# A minibinder against a bacterial PTS EIIA domain

The starting design was a 90-residue minibinder that laid two helices and their connecting loop against a bacterial PTS EIIA type-2 domain-containing protein.

Target sequence: MKIDEILKKESVIPDLAGKNKPEVIKEMAQCLKKNNIIKNDQALFETLMEREKLGSTGIGENVAIPHGKSDEVTKIITVFARSLNGVDFESLDQKPVHFVCMVIAPAHSTGQHLKVLARISRLFKNQGLREGVLKSENSDAIYSILLEEDSKFI

Starting binder: MSEEVREELREKIFKRLEKPAEEMYEAGIAGNIIIELAPNFEGILDNPRKYYKEFEKLVKGIPEEIREKLKEIYEEMAEEVEEAAEEEAQ

Predicted complex (target, then binder):
């Protein structure tokens, strides 16, 4: 599964306005509504916040991968966001998060999101990718770098 | 092992993990554990048994029924990777 199958260019936020976990998750859910991918961004926000309460998805190396299910999507989709200043995402290592990749799976899915989480994890273990994303001029540059690095995997 | 065989085994790992991953999600298992599960299992492709202790630590708090399914998958995939490496060395 390639990143361009699950991430639309318009679903890249080049600099998050949110400064903490609730603000960021709300902003990213609103991005999906703005792009007509979902209608009820408040319900998605609530679902994702409930999943975060089970344990933070800020897993280190400035990366967070909030995820949940929605009955408004028929396939797995993602939103990618960069924070230049860093977000308090309540990360397990207690450091700021600069890269947030939100993963939304269909309500009836049977665990297919795991493959997507694995691919995102592989991508963001690459320090060169993280540095390149931070230095990118705009959302188009961010999207291009993500797809370029992803193309190096089968 | 060839890249083609490696990718076939990777696909098999993820396919087998789909049901237990869903069970973990429905059981309310913390998101960080679910996120780390996939790269841990991918480690089998690099060295079939090297990361088993990390796997045990990762799944320690998961309900026993789900944990036993994950353990079975891990051990069977480790064996399949070992067998594939032996066949290609011949």

Binder helix 1 ran along a target helix, with Phe14 against the target's Lys115 and Ala118, and Leu17 and Ala21 against its Leu114. Near the loop, binder Tyr25 met target Arg51, Gly68 and Lys69. From helix 2, Ile35 sat among the target's Thr57, Ile59, Ile65, His67 and Leu117.

All structures and binding effects here were computed, and only experiments could confirm them. Each mutant was built on, and compared with, the best design so far.

## Around binder Ile35 and Tyr25

The mutant E18D/I29E/I35Y/E42L had much lower predicted affinity. It could not be placed reliably on the target, so its contacts were unknown. A bulky tyrosine may have overfilled the largely hydrophobic site of Ile35, but the substitutions could not be judged separately.

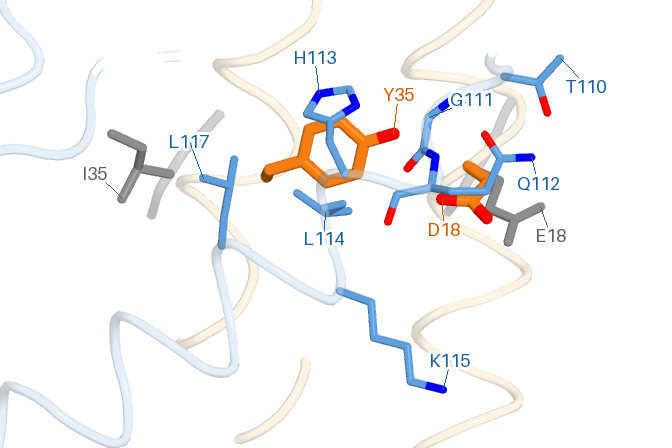
I35Y and E18D overlaid on the earlier pose near target Thr110, Gly111 and Leu117, with old side chains gray, new ones orange and target residues blue. Here and below, any dashes link polar atoms that lie close in one sampled model; the text counts only contacts that most of the models share.

Y25D gave a poorer predicted binder. Tyr25 had rested on target Arg51, Gly68 and Lys69, hydrogen bonding to the Lys69 backbone and, through its own backbone, to Arg51. Aspartate instead formed a salt bridge with Lys69 and a hydrogen bond to Thr110, in a different pose. The charge pair apparently could not replace the ring's broad packing.

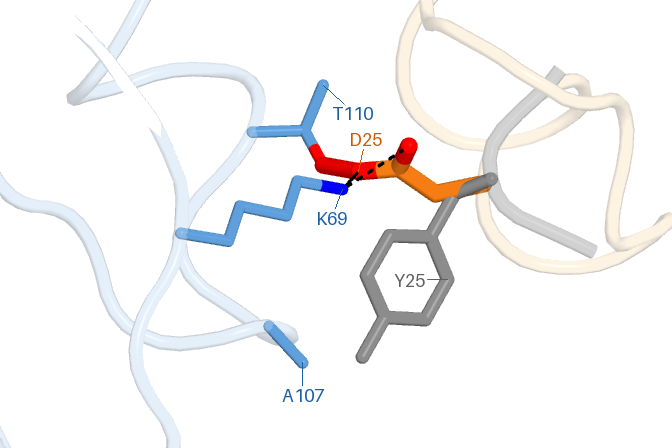
Y25D near target Lys69 and Thr110, with the old binder laid onto the new pose.

Predicted affinity was far lower for E18N/Y25E/N32Y/I35A, whose placement was uncertain. It removed the Tyr25 ring and shrank Ile35 to a methyl side chain, plausibly giving up packing at both sites.

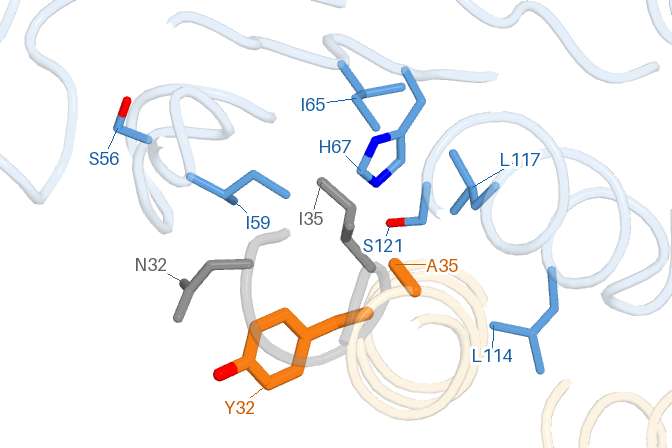
I35A and N32Y overlaid on the earlier pose, with target Ser56, Ile59, Ile65 and His67.

I34V/I35P/L37Y/P39E was expected to be a much weaker binder, and no dependable complex emerged. Proline lacks isoleucine's reach and a backbone NH, so it may have disturbed helix 2. Leu37, which had leaned on target Leu114, was also enlarged.

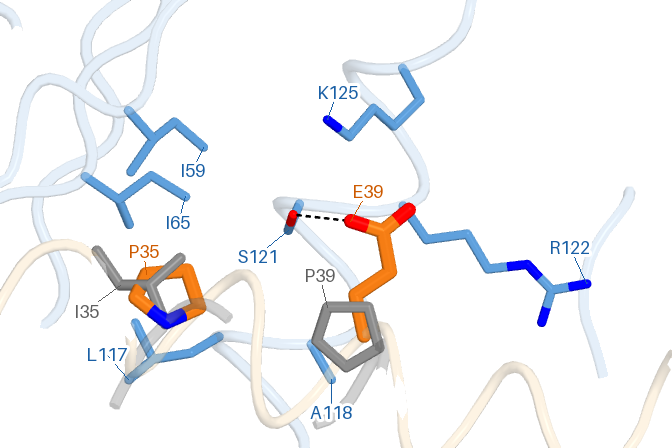
I35P and P39E with target Ile59, Ile65, Leu117 and Arg122.

R10Q/E26W/G31N/E42Y was a far poorer predicted binder, without a trustworthy pose. Gly31 had grazed target Gly55, Thr57 and His67, perhaps leaving little room for a side chain. Any benefit from removing Arg10's positive charge near target Arg122 was hidden.

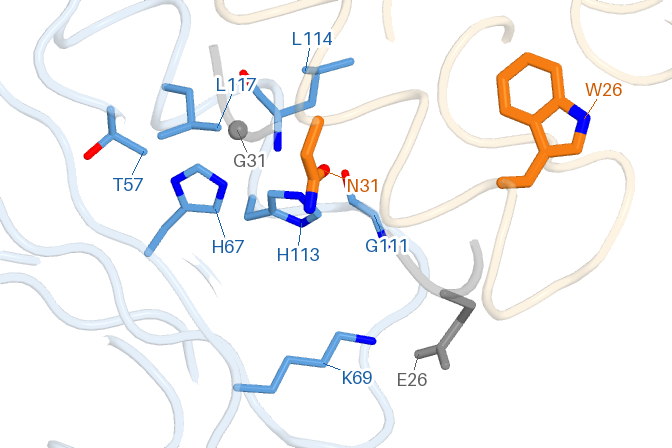
G31N and E26W overlaid on the earlier pose, with target Thr57, His67 and Lys69.

## The face of helix 1

With F14R/E22D/A30K/L37A, predicted affinity was much lower and the binding mode unresolved. Arginine put a positive charge where Phe14 had lain against target Lys115. The mutant also shortened Glu22, the salt-bridge partner of target Lys69, and trimmed Leu37.

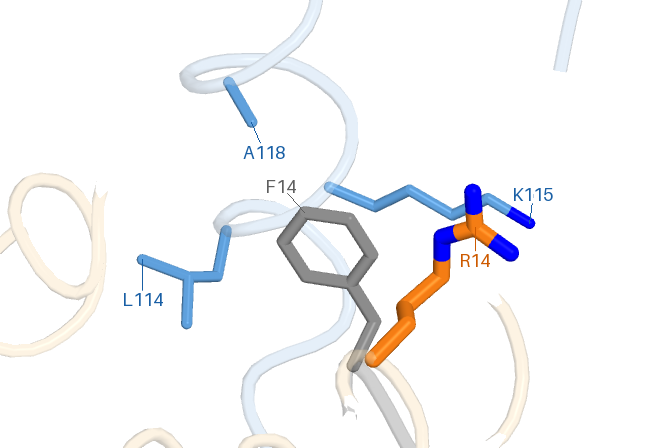
F14R overlaid on the earlier pose beside target Leu114, Lys115 and Ala118.

F14Q alone was expected to be a far weaker binder. This single substitution was enough to leave the pose in doubt. The ring had covered target Ala118 and Lys115, whose side chain is largely hydrocarbon, and a polar amide was probably a poor match for that surface.

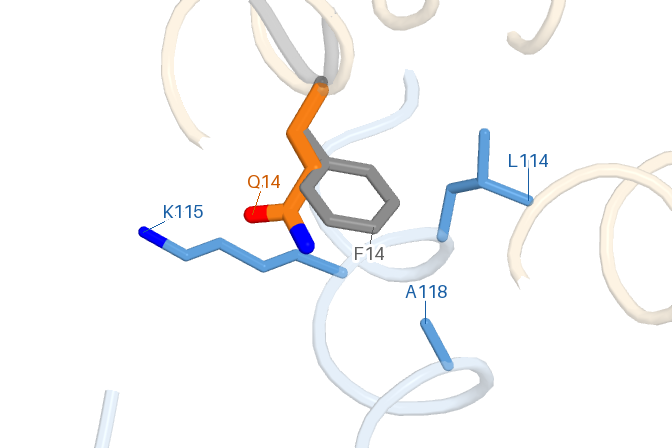
F14Q overlaid on the earlier pose, facing target Leu114, Lys115 and Ala118.

A21S/E22I/E26L/E42D also had much lower predicted affinity, with no convincing placement. Isoleucine could not keep Glu22's salt bridge to target Lys69, and serine brought a hydroxyl toward the nonpolar Leu114. Either might have contributed.

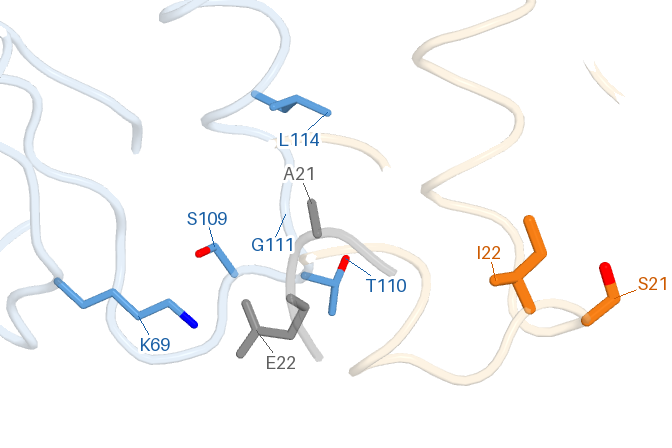
E22I and A21S overlaid on the earlier pose near target Lys69, Thr110 and Leu114.

## The loop and its flanking helices

E18D/A21G/A30P/I34E was a far better predicted binder and became the best design so far. Ile34 had only brushed the target, whereas Glu34 formed a salt bridge with Arg51, hydrogen bonded to His67 and lay against Leu114. A carboxylate seemed well suited to these polar neighbours.

In the loop, Pro30 packed on target Leu54, which alanine had merely skimmed. Asp18 hydrogen bonded to the backbone of target Thr110 and Gly111, at the start of a helix, where free NH groups commonly welcome an acid. Gly21 gave up most of alanine's contact with Leu114. Since the substitutions arrived together, none could take sole credit.

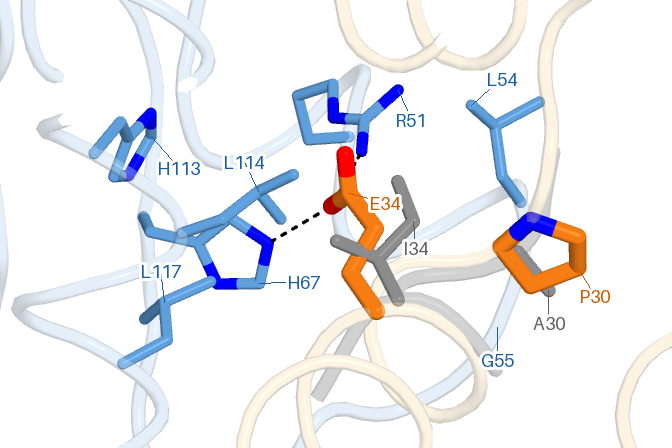
I34E and A30P with target Arg51, Leu54, His67 and Leu114.

N32R made predicted affinity much lower. Both side chains touched target Leu92, so the local contacts did not explain the result. Elsewhere, binder Arg10 lost its hydrogen bond to the Ile154 backbone, Glu11 lost its bond to Gln112, and Leu17 came off Leu114.

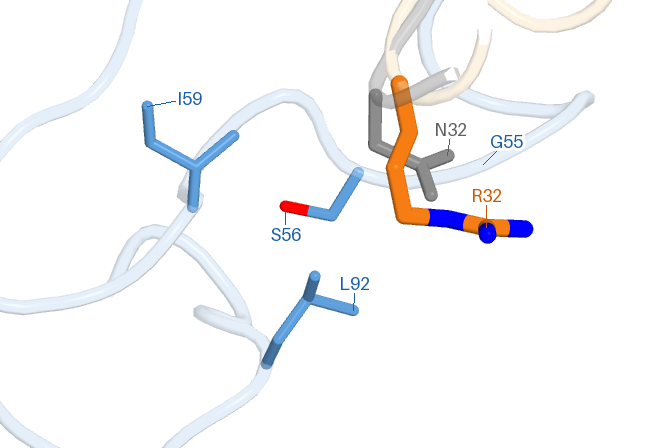
N32R beside target Gly55, Ser56, Ile59 and Leu92.

The F14L mutant was expected to be a weaker binder. Phe14 had by then spanned target Leu114 and Lys115, but leucine kept only Lys115. Together with F14Q, this suggested that the position needed the breadth of a ring as well as hydrophobicity.

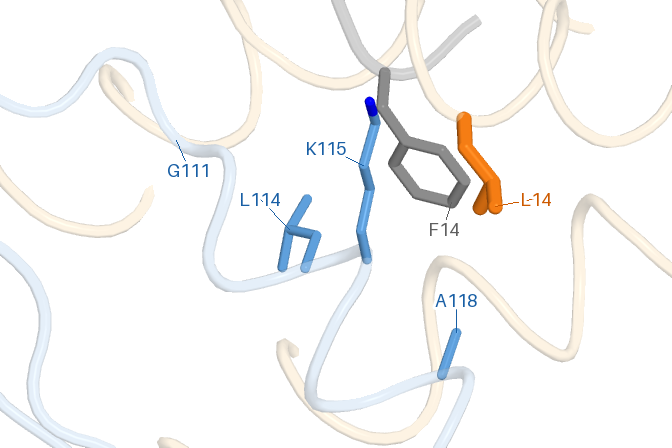
F14L against target Leu114, Lys115 and Ala118.

Predicted affinity was higher with P39A, which was carried forward. Pro39 had pressed on target Ala118 and Arg122, while alanine only lightly touched Ala118 and Ser121. Binder Ile35 regained target Leu117 and Tyr25 recovered its backbone hydrogen bond to Arg51, although Glu34 left Leu114. Removing proline may have let helix 2 settle more comfortably.

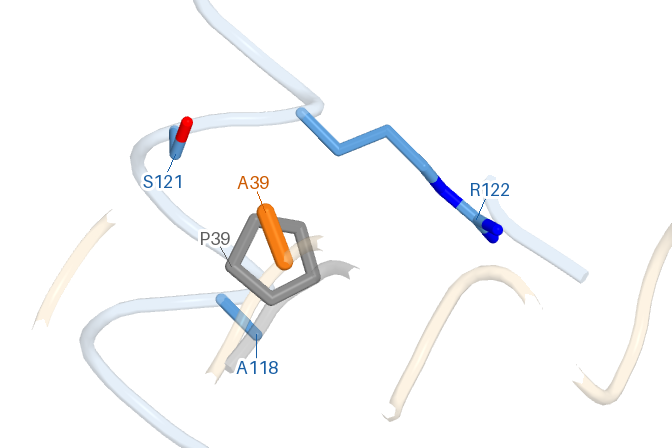
P39A next to target Ala118, Ser121 and Arg122.

## The charged positions

E11D/L17F/E22Q/P30L proved a much poorer predicted binder. The shorter Asp11 kept the salt bridge to target Lys115 but lost the hydrogen bond to Gln112. Leu30 lost proline's contact with Leu54, and Tyr25 lost its hydrogen bonds to Arg51 and Lys69. Phe17 still met Leu114 and Gln22 gained a bond to Lys69, apparently too little to compensate.

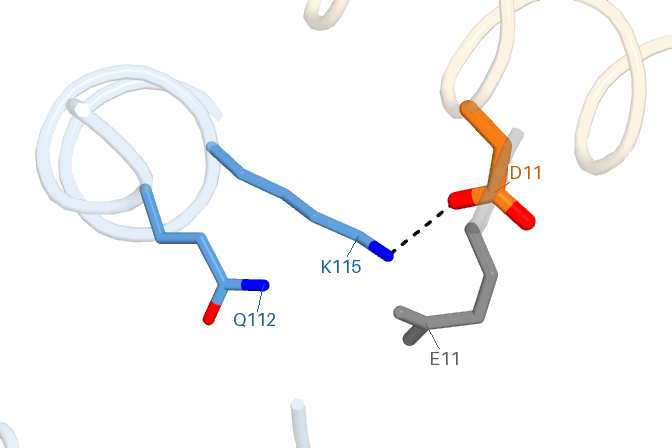
E11D with target Gln112 and Lys115.

For R6Y/P30E/E34G/A38E, predicted affinity was far lower and the pose unreliable. Glycine removed the carboxylate that had engaged target Arg51 and His67. Glutamate replaced both Pro30, against Leu54, and Ala38, against Leu114 and Ala118, probably an unfavorable use of charge on nonpolar surfaces.

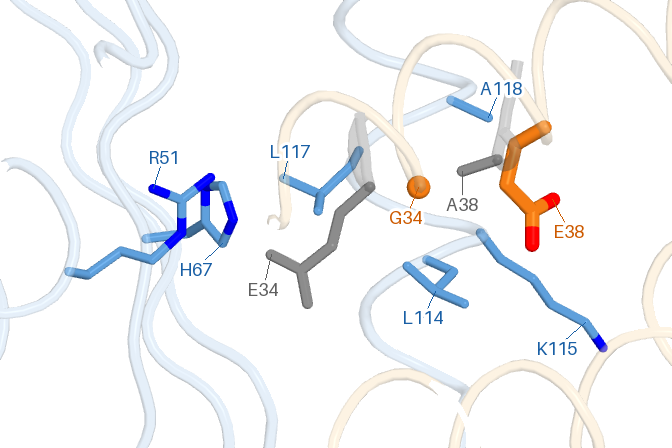
A38E and E34G among target Arg51, His67, Leu114 and Ala118.

R6S/E11Y/E34R/E42S was expected to be a much weaker binder and yielded no credible complex. It removed the acids paired with target Lys115, Arg51 and Arg122. In the earlier pose, Arg34 would also have faced the like charge of Arg51.

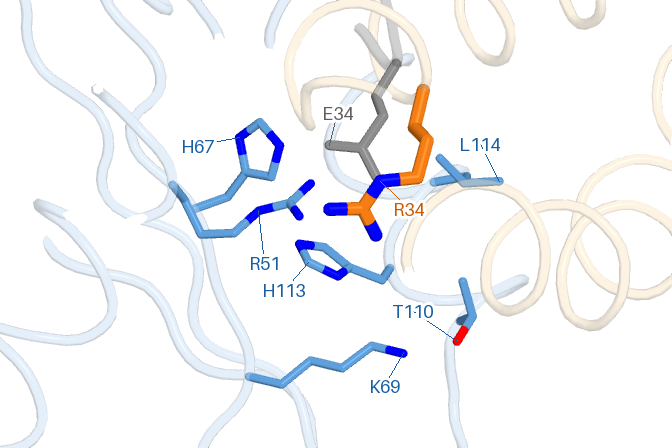
E34R overlaid on the earlier pose near target Arg51 and His67.

Y25D/E34I/E36F/E42D had far lower predicted affinity, and the pose shifted. Asp25 again paired with target Lys69 but left Arg51. Ile34 packed on Leu114 and Ala118 in place of glutamate's polar bonds. Asp42 lost Glu42's contacts with Arg122 and Phe153, perhaps for lack of reach, and Phe36 found no lasting partner.

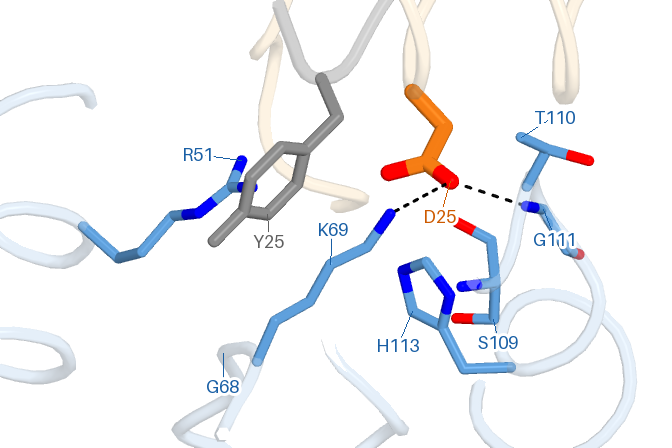
Y25D with target Arg51, Lys69, Thr110 and Gly111.

D18E left predicted affinity essentially unchanged and was not kept. Glutamate made the same hydrogen bonds to the backbone of target Thr110 and Gly111 and added packing on Thr110, while Leu17 slipped off Leu114. Either acid seemed to serve, suggesting that E18D had contributed little to the earlier gain.

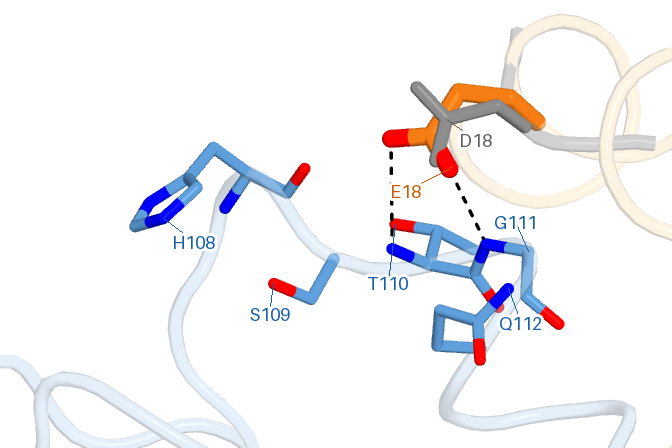
D18E beside target Thr110, Gly111 and Gln112.

## The whole interface

The best design overall carried E18D/A21G/A30P/I34E/P39A. Its predicted affinity was far higher than the starting design's, and its interface was modelled with confidence.

Final binder: MSEEVREELREKIFKRLDKPGEEMYEAGIPGNIEIELAANFEGILDNPRKYYKEFEKLVKGIPEEIREKLKEIYEEMAEEVEEAAEEEAQ

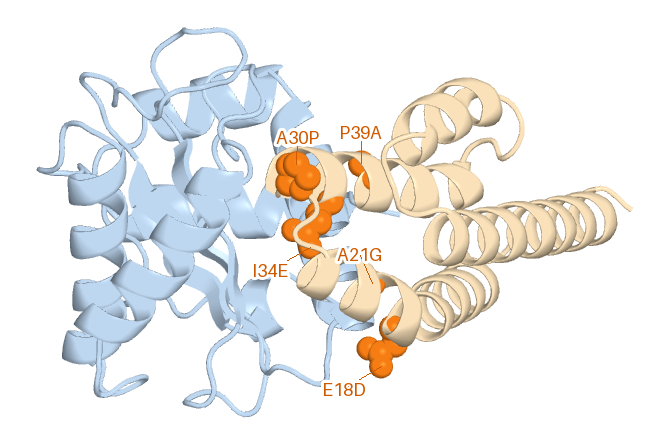
The final complex, with the target pale blue, the binder pale orange and side chains that differ from the start as orange spheres.

The predictions favored aromatic residues at binder positions 14 and 25, lying against target Leu114/Lys115 and Arg51/Lys69 respectively. Single substitutions also supported alanine over proline at 39 and asparagine over arginine at 32, with either acid acceptable at 18.

Evidence from combined substitutions was less direct. It favored Ile35 in the hydrophobic site around target Ile59, Ile65 and Leu117, Pro30 against Leu54, and a small nonpolar residue at 38. It also favored glutamates at binder positions 11, 34 and 42, facing target Lys115, Arg51 and Arg122.

The changes to avoid, by these predictions, were shrinking the aromatic side chains or making them polar, replacing Ile35 with something much larger or smaller, and removing or reversing the charge at 34. A new salt bridge did not make up for a lost ring.